Target, an NAD-binding protein from bacteria: MVKLSGNFLIASVIESLGEAMALAEKGGIDRHQYLDILTSTLFGAPIYKTYGALIAERKFQPAGFAAPLGQKDIRLVLAAAEALQVPLPLASLLRDRFLSLLAHGGEELDWSAIGDLPGRDAGLDTITSASSHGFLSARENAR
Starting binder, a nanobody: QVQLQESGGGLVQPGGSLRLSCAASGTILSDVIMGWYRQAPGKERELVASILFNGDGNYAESVEGRFTISRDNVKNTLYLQMNSLKPEDTAMYYCRDVASDSWGQGTQVTVSS

The two are predicted to dock like this:
């Protein structure tokens, strides 16, 4: 339970960072500068620095924790939540994020790649876009 | 500046064991996600095991149950305990700090019958 709920919290941070960066970028703020401001002020914990950097740089390969493993953990936490009658609306959102990522061929990506999906939803150019070469194009552009 | 140095590789018979070490400087292992990766001749580099902030270890299917990732926060050293080694485990093994994309030089593991 502690391991599973901890991984749910990490995935929740990834999601919120992805959403915040997409909002900032659509507002005209460079996402690397945005992350620097966050992590030098209130959000200096290692989890924000690590996953913020991966999302900002779009550096999802090689994976440190593969997306299918993250999907499994979210499925398990939702099953436990149902058995205990604990509503987890955020875990339901994360379930759909992993489904979307994997449907677009993200099996070899680090699970932080779900943090790229908010930008896609907002019309930004991301590695998860509908392009058949989206993942390769994102790596080439991330230089 | 993150620096990583692997050691503990060598030649071993099938069914044998090795323990790999990765000494780290310029980073605090409890603050980062670390991983062990391997590259066999003619193949792409693949994730073998990773360790999350909470010490949770994650493994490739091909090594699950045989390999154990761990860290010693006092020595700032990452470990990979490899048991029941198979010829398919022959590769150059690398440790990596995921956030900084920093890699060690690698240590060779050879499992020959």
């Amino acid at each position: 339970m502690v391991k599973l709920s901890g991984n749910f919290l990490i995935a929740s941070v990834i999601e919120s960072l992805g959403e915040a960066m997409a909002l900032a970028e659509k507002g005209g703020i460079d996402r690397h500068q945005y992350l620097d401001i966050l992590t030098s002020t209130l959000f200096g914990a290692p989890i924000y620095k690590t996953y913020g950097a991966l999302i900002a740089e779009r550096k999802f390969q090689p994976a440190g924790f593969a997306a299918p493993l993250g999907q499994k953990d979210i499925r398990l936490v939702l099953a436990a939540a149902e058995a205990l009658q604990v509503p987890l609306p955020l875990a339901s959102l994360l379930r759909d994020r992993f489904l979307s990522l994997l449907a677009h061929g993200g099996e070899e990506l680090d699970w932080s790649a779900i943090g790229d999906l908010p930008g896609r939803d907002a019309g930004l150019d991301t590695i998860t876009s509908a392009s058949s070469h989206g993942f390769l194009s994102a790596r080439e552009n991330a230089r | 500046q993150v620096q990583l140095q692997e050691s503990g590789g060598g030649l071993v018979q099938p069914g044998g064991s090795l323990r790999l070490s990765c000494a780290a400087s310029g980073t605090i292992l409890s603050d980062v996600i670390m991983g062990w990766y391997r590259q066999a001749p003619g193949k792409e580099r693949e994730l073998v095991a990773s360790i999350l902030f909470n010490g949770d270890g994650n493994y490739a299917e091909s090594v699950e149950g045989r390999f154990t990732i761990s860290r010693d926060n006092v020595k700032n050293t990452l470990y990979l305990q490899m048991n029941s080694l198979k010829p398919e485990d022959t590769a150059m093994y690398y440790c990596r700090d995921v956030a900084s994309d920093s890699w060690g030089q690698g240590t060779q593991v050879t499992v020959s019958s």

Numbering ran sequentially along each chain, not by an antibody scheme. The structures and the binding outcomes below were all calculated by computer; nothing was tested at the bench.

The site on the target was mostly greasy. Helices supplied I10, P46, I47, Y51, L54, L69 and W111, along with the more polar K3, N7 and T50, and a loop running from P62 to F65 lay beside them. Two lysines, K3 and K59, added positive charge.

The starting binder met this surface with all three of its CDR loops. In CDR1, D31 sat against P46 and I33 against T50 and Y51. In CDR2, F53 covered P46, I47, T50 and Y51, D56 formed a salt bridge with K3, N58 lay on F65, and the side chain of S50 hydrogen-bonded to the backbone of G64. In CDR3, R96 held the backbone of P62, V98 touched L54 and G64, and A99 touched T50. The framework residues Y37 and W103 both leaned on P62.

Round 1: position 50

The mutation was S to F at position 50, in CDR2. With it in place, the target was predicted to be engaged worse than by the best design so far, which was kept. S50 had used its small side chain to hydrogen-bond to the backbone of G64. Phenylalanine cannot make that bond and is much bulkier, which probably explains the loss, though the model did not place the new ring with confidence.

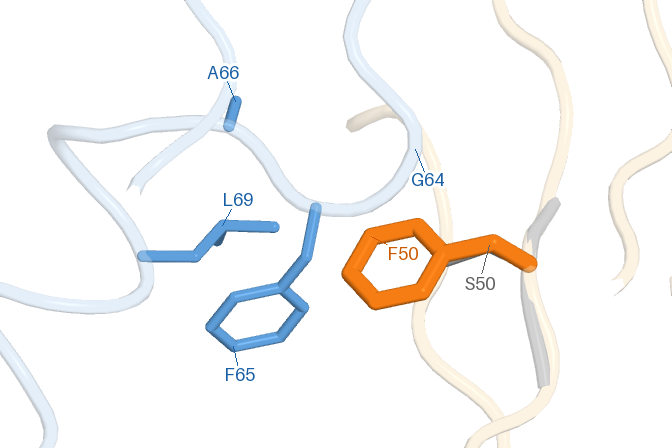
S to F at position 50, laid onto the earlier design's pose, near G64, F65 and L69 of the target, with the old side chain in gray, the new one in orange and the target in blue. Here and below, any dashes link polar atoms that lie close in one sampled model; the description keeps to bonds found in a majority of the models.

Round 2: positions 33, 52 and 98

Three mutations came together: I to T at position 33, L to A at position 52 and V to M at position 98. The overall complex seemed, by prediction, more loosely bound, and none was carried forward. I33 had rested on the target's T50 and Y51, V98 on L54 and G64, while L52 had made only slight contact. Two of the changes removed greasy bulk, a likely cost on a greasy surface, but the round could not say which mutation mattered most.

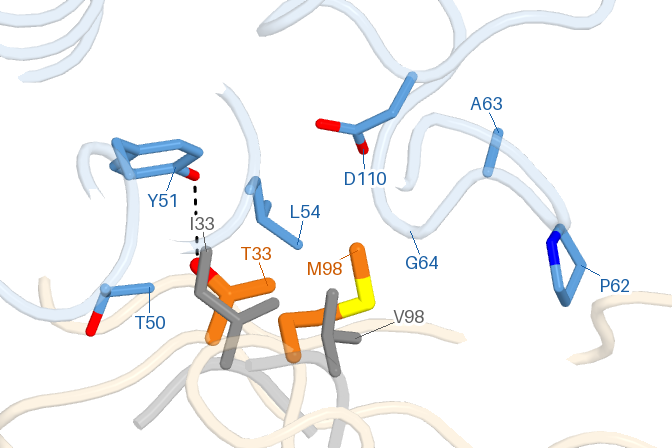
I to T at position 33 and V to M at position 98, near T50, Y51, L54 and G64 of the target.

Round 3: positions 31 and 101

Here D to G at position 31 was paired with D to K at position 101. On the matter of this pair, binding was predicted to suffer, and the best design so far stood. D31 had lain against P46, a contact that glycine, lacking a side chain, could not replace. D101, in CDR3, had only grazed K59; a lysine there would put two positive charges near each other. Either change could have done the harm.

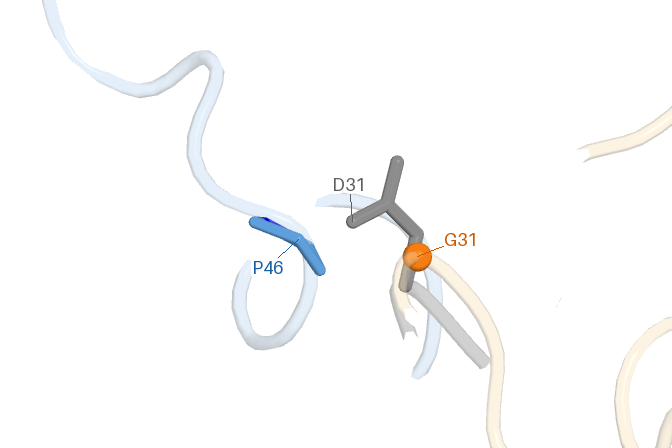
D to G at position 31, near P46 of the target.

Round 4: positions 53 and 56

The mutations were F to R at position 53 and D to N at position 56, both in CDR2. With them in place, the target was predicted to be engaged worse than by the best design so far, so both were dropped. F53 had covered P46, I47, T50 and Y51, and D56 had paired its charge with K3. Arginine brings charge to a largely greasy patch, and asparagine has no charge to offer K3; both probably counted, in unknown shares.

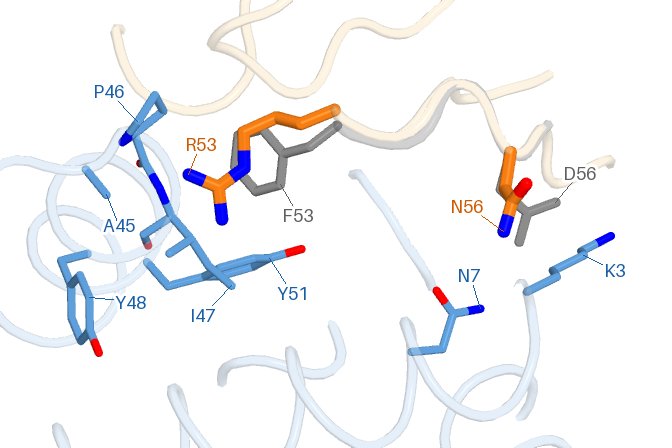
F to R at position 53 and D to N at position 56, laid onto the earlier design's pose, near K3, P46, I47 and Y51 of the target.

Round 5: positions 31 and 101

This round combined D to S at position 31 with D to I at position 101. The overall complex was predicted to be more loosely bound, and the best design so far remained. Both mutations removed a negative charge, one beside P46 and one near K59. Isoleucine has nothing to offer a lysine's charge, a plausible part of the loss, but serine at 31 may have contributed as much.

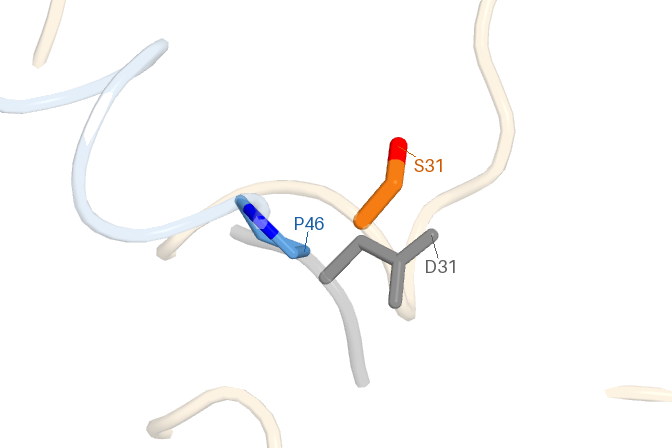
D to S at position 31, near P46 of the target.

Round 6: positions 54 and 58

N to T at position 54 and N to L at position 58 were made together in CDR2. On the matter of this pair, binding was predicted to suffer, and neither was kept. N54 had only brushed N7, while N58 had lain on F65. Leucine should suit a phenylalanine neighbor, so greasiness alone did not predict the result, and the contacts left it unexplained.

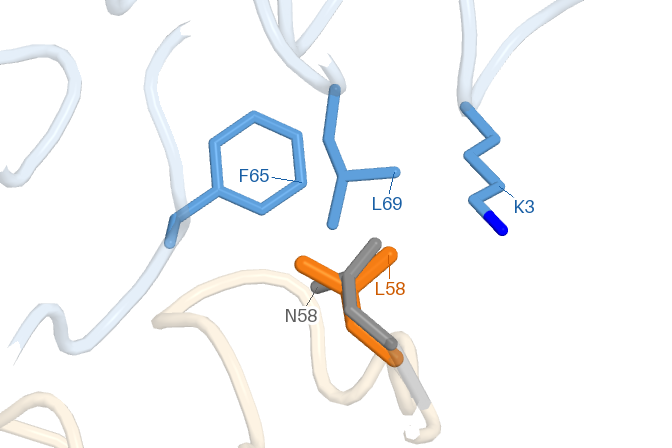
N to L at position 58, near K3, F65 and L69 of the target.

Round 7: positions 56 and 99

The mutations were D to S at position 56 and A to G at position 99. With both in place, the target was predicted to be engaged better than by the best design so far, and the pair was carried forward. S56 still touched K3 but gave up the salt bridge; G99 only grazed T50, and V98 lost its contact with L54. The design thus improved while its listed contacts thinned, so they do not explain the gain, nor which mutation brought it.

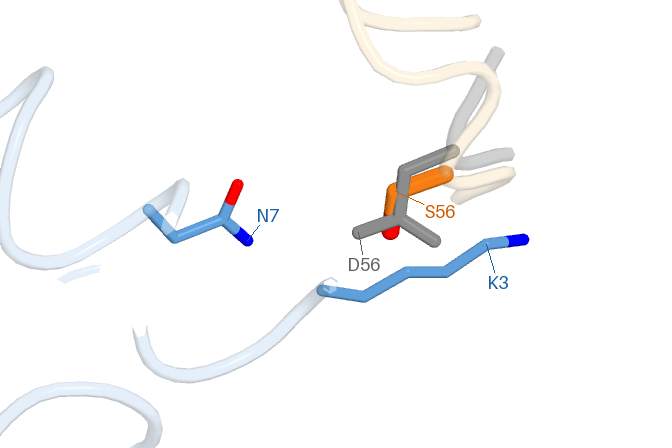
D to S at position 56, near K3 and N7 of the target.

Round 8: position 53

The mutation was F to W at position 53, tried alone. The overall complex was predicted to be more loosely bound, and phenylalanine stayed. F53 had been touching P46, I47, T50 and Y51. Tryptophan is also aromatic, so the likeliest objection was its larger size, although its position was not modelled with confidence.

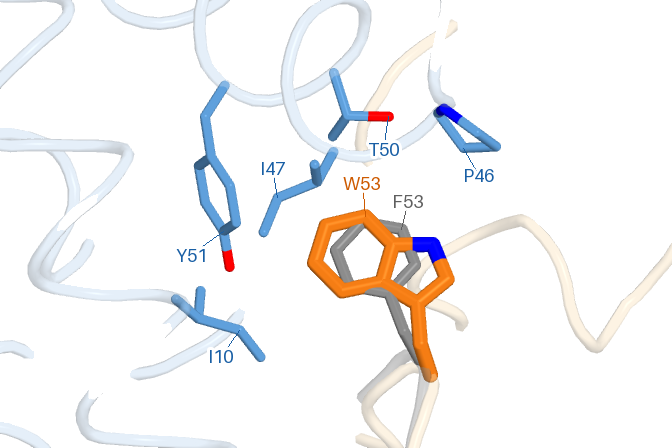
F to W at position 53, near I10, P46, I47, T50 and Y51 of the target.

Round 9: positions 31, 55 and 99

Three mutations were combined: D to N at position 31, G to A at position 55 and G to E at position 99. On the matter of this trio, binding was predicted to suffer badly, and all three were discarded. D31 had touched P46, G99 had barely reached T50, and G55 had no steady contact. Glutamate put a large, charged side chain where there had been none, a reasonable suspect, but the trio was never separated.

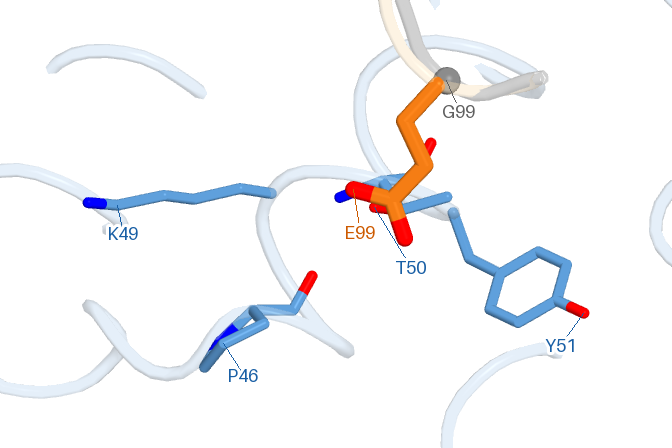
G to E at position 99, laid onto the earlier design's pose, near P46, T50 and Y51 of the target.

Round 10: positions 53 and 56

F to W at position 53 returned, now with S to D at position 56. With both in place, the target was predicted to be engaged far worse than by the best design so far, which was retained. The aspartate restored the residue that had once paired with K3, yet no rescue followed. Tryptophan had already failed alone, so its size probably contributed again; the aspartate's own share stayed unknown.

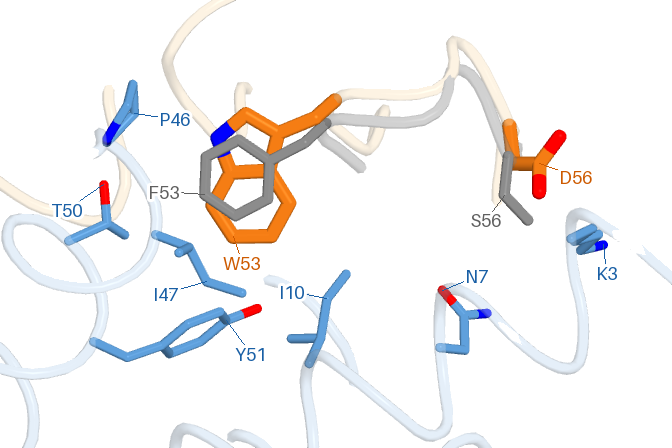
F to W at position 53 and S to D at position 56, near K3, P46, I47 and Y51 of the target.

Round 11: positions 52, 54 and 55

The mutations were L to Y at position 52, N to Y at position 54 and G to Q at position 55, all in CDR2. The overall complex was predicted to be more loosely bound, and none was adopted. In the best design so far, L52 lay on F65 and N54 hydrogen-bonded with N7. Three larger side chains in one short loop may have been too much to fit, but no single one could be blamed.

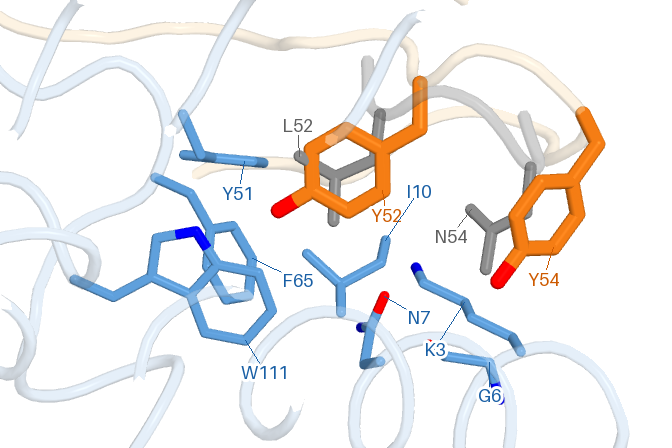
L to Y at position 52 and N to Y at position 54, near N7, F65 and W111 of the target.

Round 12: positions 31 and 53

D to E at position 31 was joined by F to S at position 53. On the matter of this pair, binding was predicted to suffer badly, and both were dropped. Serine is too small and polar to replace F53's broad contact with P46, I47, T50 and Y51, which probably accounts for much of the loss. Glutamate kept the charge at 31 but was longer, and its effect could not be separated.

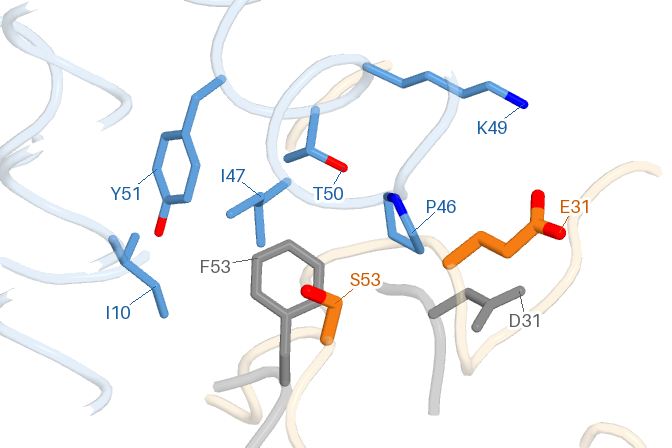
D to E at position 31 and F to S at position 53, near P46, I47, T50 and Y51 of the target.

Round 13: position 33

The mutation was I to V at position 33, on its own. With it in place, the target was predicted to be engaged better than by the best design so far, and valine was carried forward. It was still greasy but slightly smaller, and its contact with T50 and Y51 became lighter. A better fit is possible, but the contacts themselves do not show one.

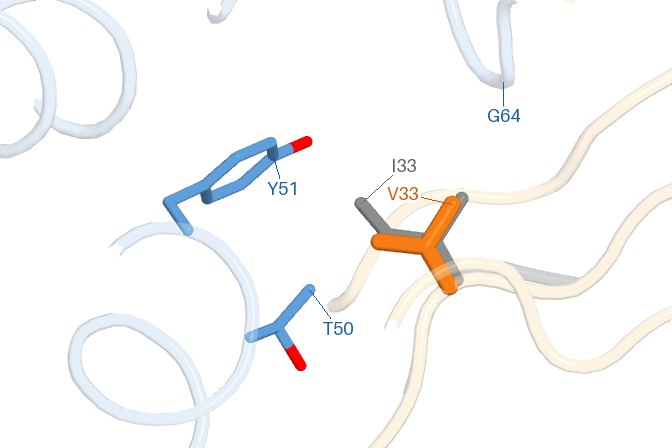
I to V at position 33, near T50, Y51 and G64 of the target.

Round 14: positions 32 and 54

V to A at position 32 and N to L at position 54 were made together. The overall complex was predicted to be more tightly bound, and both were carried forward. A32 gave up a slight touch on T50. L54 exchanged the hydrogen bond with N7 for contact with G6, and its greasy side chain may suit the helix there, though the pair was not split.

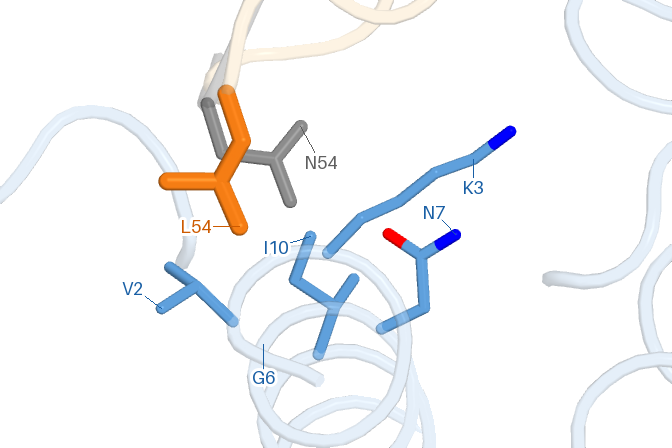
N to L at position 54, near K3, G6, N7 and I10 of the target.

Round 15: positions 57, 58 and 100

The mutations were G to T at position 57, N to S at position 58 and S to T at position 100. On the matter of this trio, binding was predicted to improve, and all three were carried forward. S58 stayed on F65 with a smaller side chain, T57 lost a faint touch on K3, and position 100 had no steady contact before or after. Nothing in these contacts explains the gain.

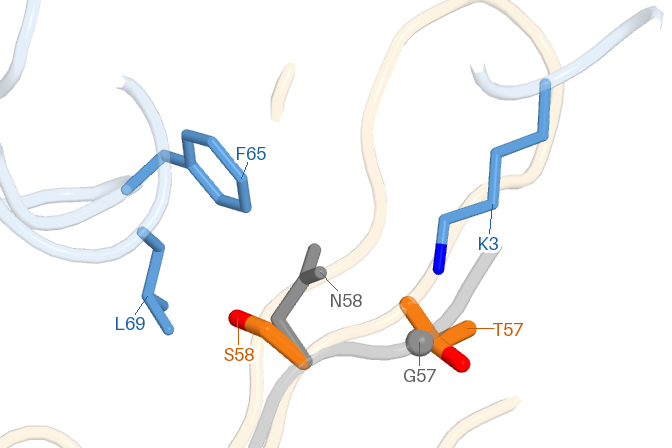
G to T at position 57 and N to S at position 58, near K3, F65 and L69 of the target.

Round 16: positions 54 and 56

L to N at position 54 was paired with S to Y at position 56. With both in place, the target was predicted to be engaged far worse than by the best design so far, and neither was kept. N54 recovered its hydrogen bond with N7 but left G6, while Y56 gained contact with K3, N7 and F65 and a hydrogen bond to D73. The contacts looked richer, so they do not account for the drop.

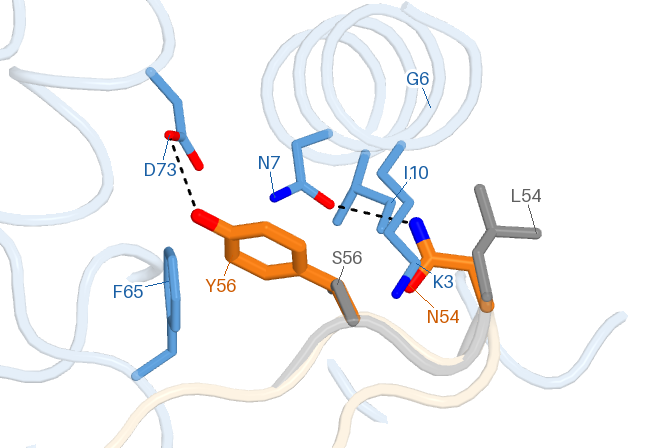
L to N at position 54 and S to Y at position 56, near K3, G6, N7, F65 and D73 of the target.

The best design overall was the one from round 15, predicted to bind far better than the start: QVQLQESGGGLVQPGGSLRLSCAASGTILSDAVMGWYRQAPGKERELVASILFLGSTSYAESVEGRFTISRDNVKNTLYLQMNSLKPEDTAMYYCRDVGTDSWGQGTQVTVSS

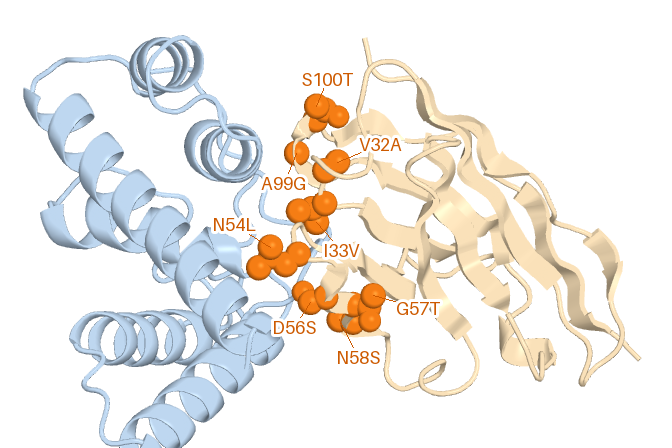
The whole final complex, with the target in pale blue, the binder in pale orange and the side chains that differ from the start as orange spheres.

What this target wants from a binder

The predictions favor a greasy center with well-placed polar contacts around it. The clearest lesson is F53, which in the final model covered I10, P46, I47, T50 and Y51: tryptophan failed alone, and arginine and serine failed in company. Position 50 wants a small side chain that can hydrogen-bond to the backbone of G64, as serine does; phenylalanine failed there alone. Position 33 favored valine over isoleucine, and threonine appeared only in a losing group.

Other lessons are less certain, because mutations came together. Leucine at 54, against G6, and small serines at 56 and 58 belonged to winning combinations, while larger side chains at 56 and 58 appeared only in losing ones. Glycine at 99 also arrived with a gain, and glutamate there with a large loss. At 31, every replacement for aspartate lost, always in company, so keeping it beside P46 is the cautious choice. Aspartate at 101 is worth keeping too: it formed a salt bridge with K59 in the final model, and both lysine and isoleucine lost there, each alongside a change at 31. L52, on F65 and W111, and V98, on L54 and G64, are likewise best left alone.

Y37, L47, R96 and W103 held the loop from P62 to G64 but were never varied, so their importance is only inferred. Above all, avoid bulk at 50, and charge or extra size at 53, and do not judge a mutation by its contacts alone: several predicted gains came with fewer of them, and one large predicted loss came with more.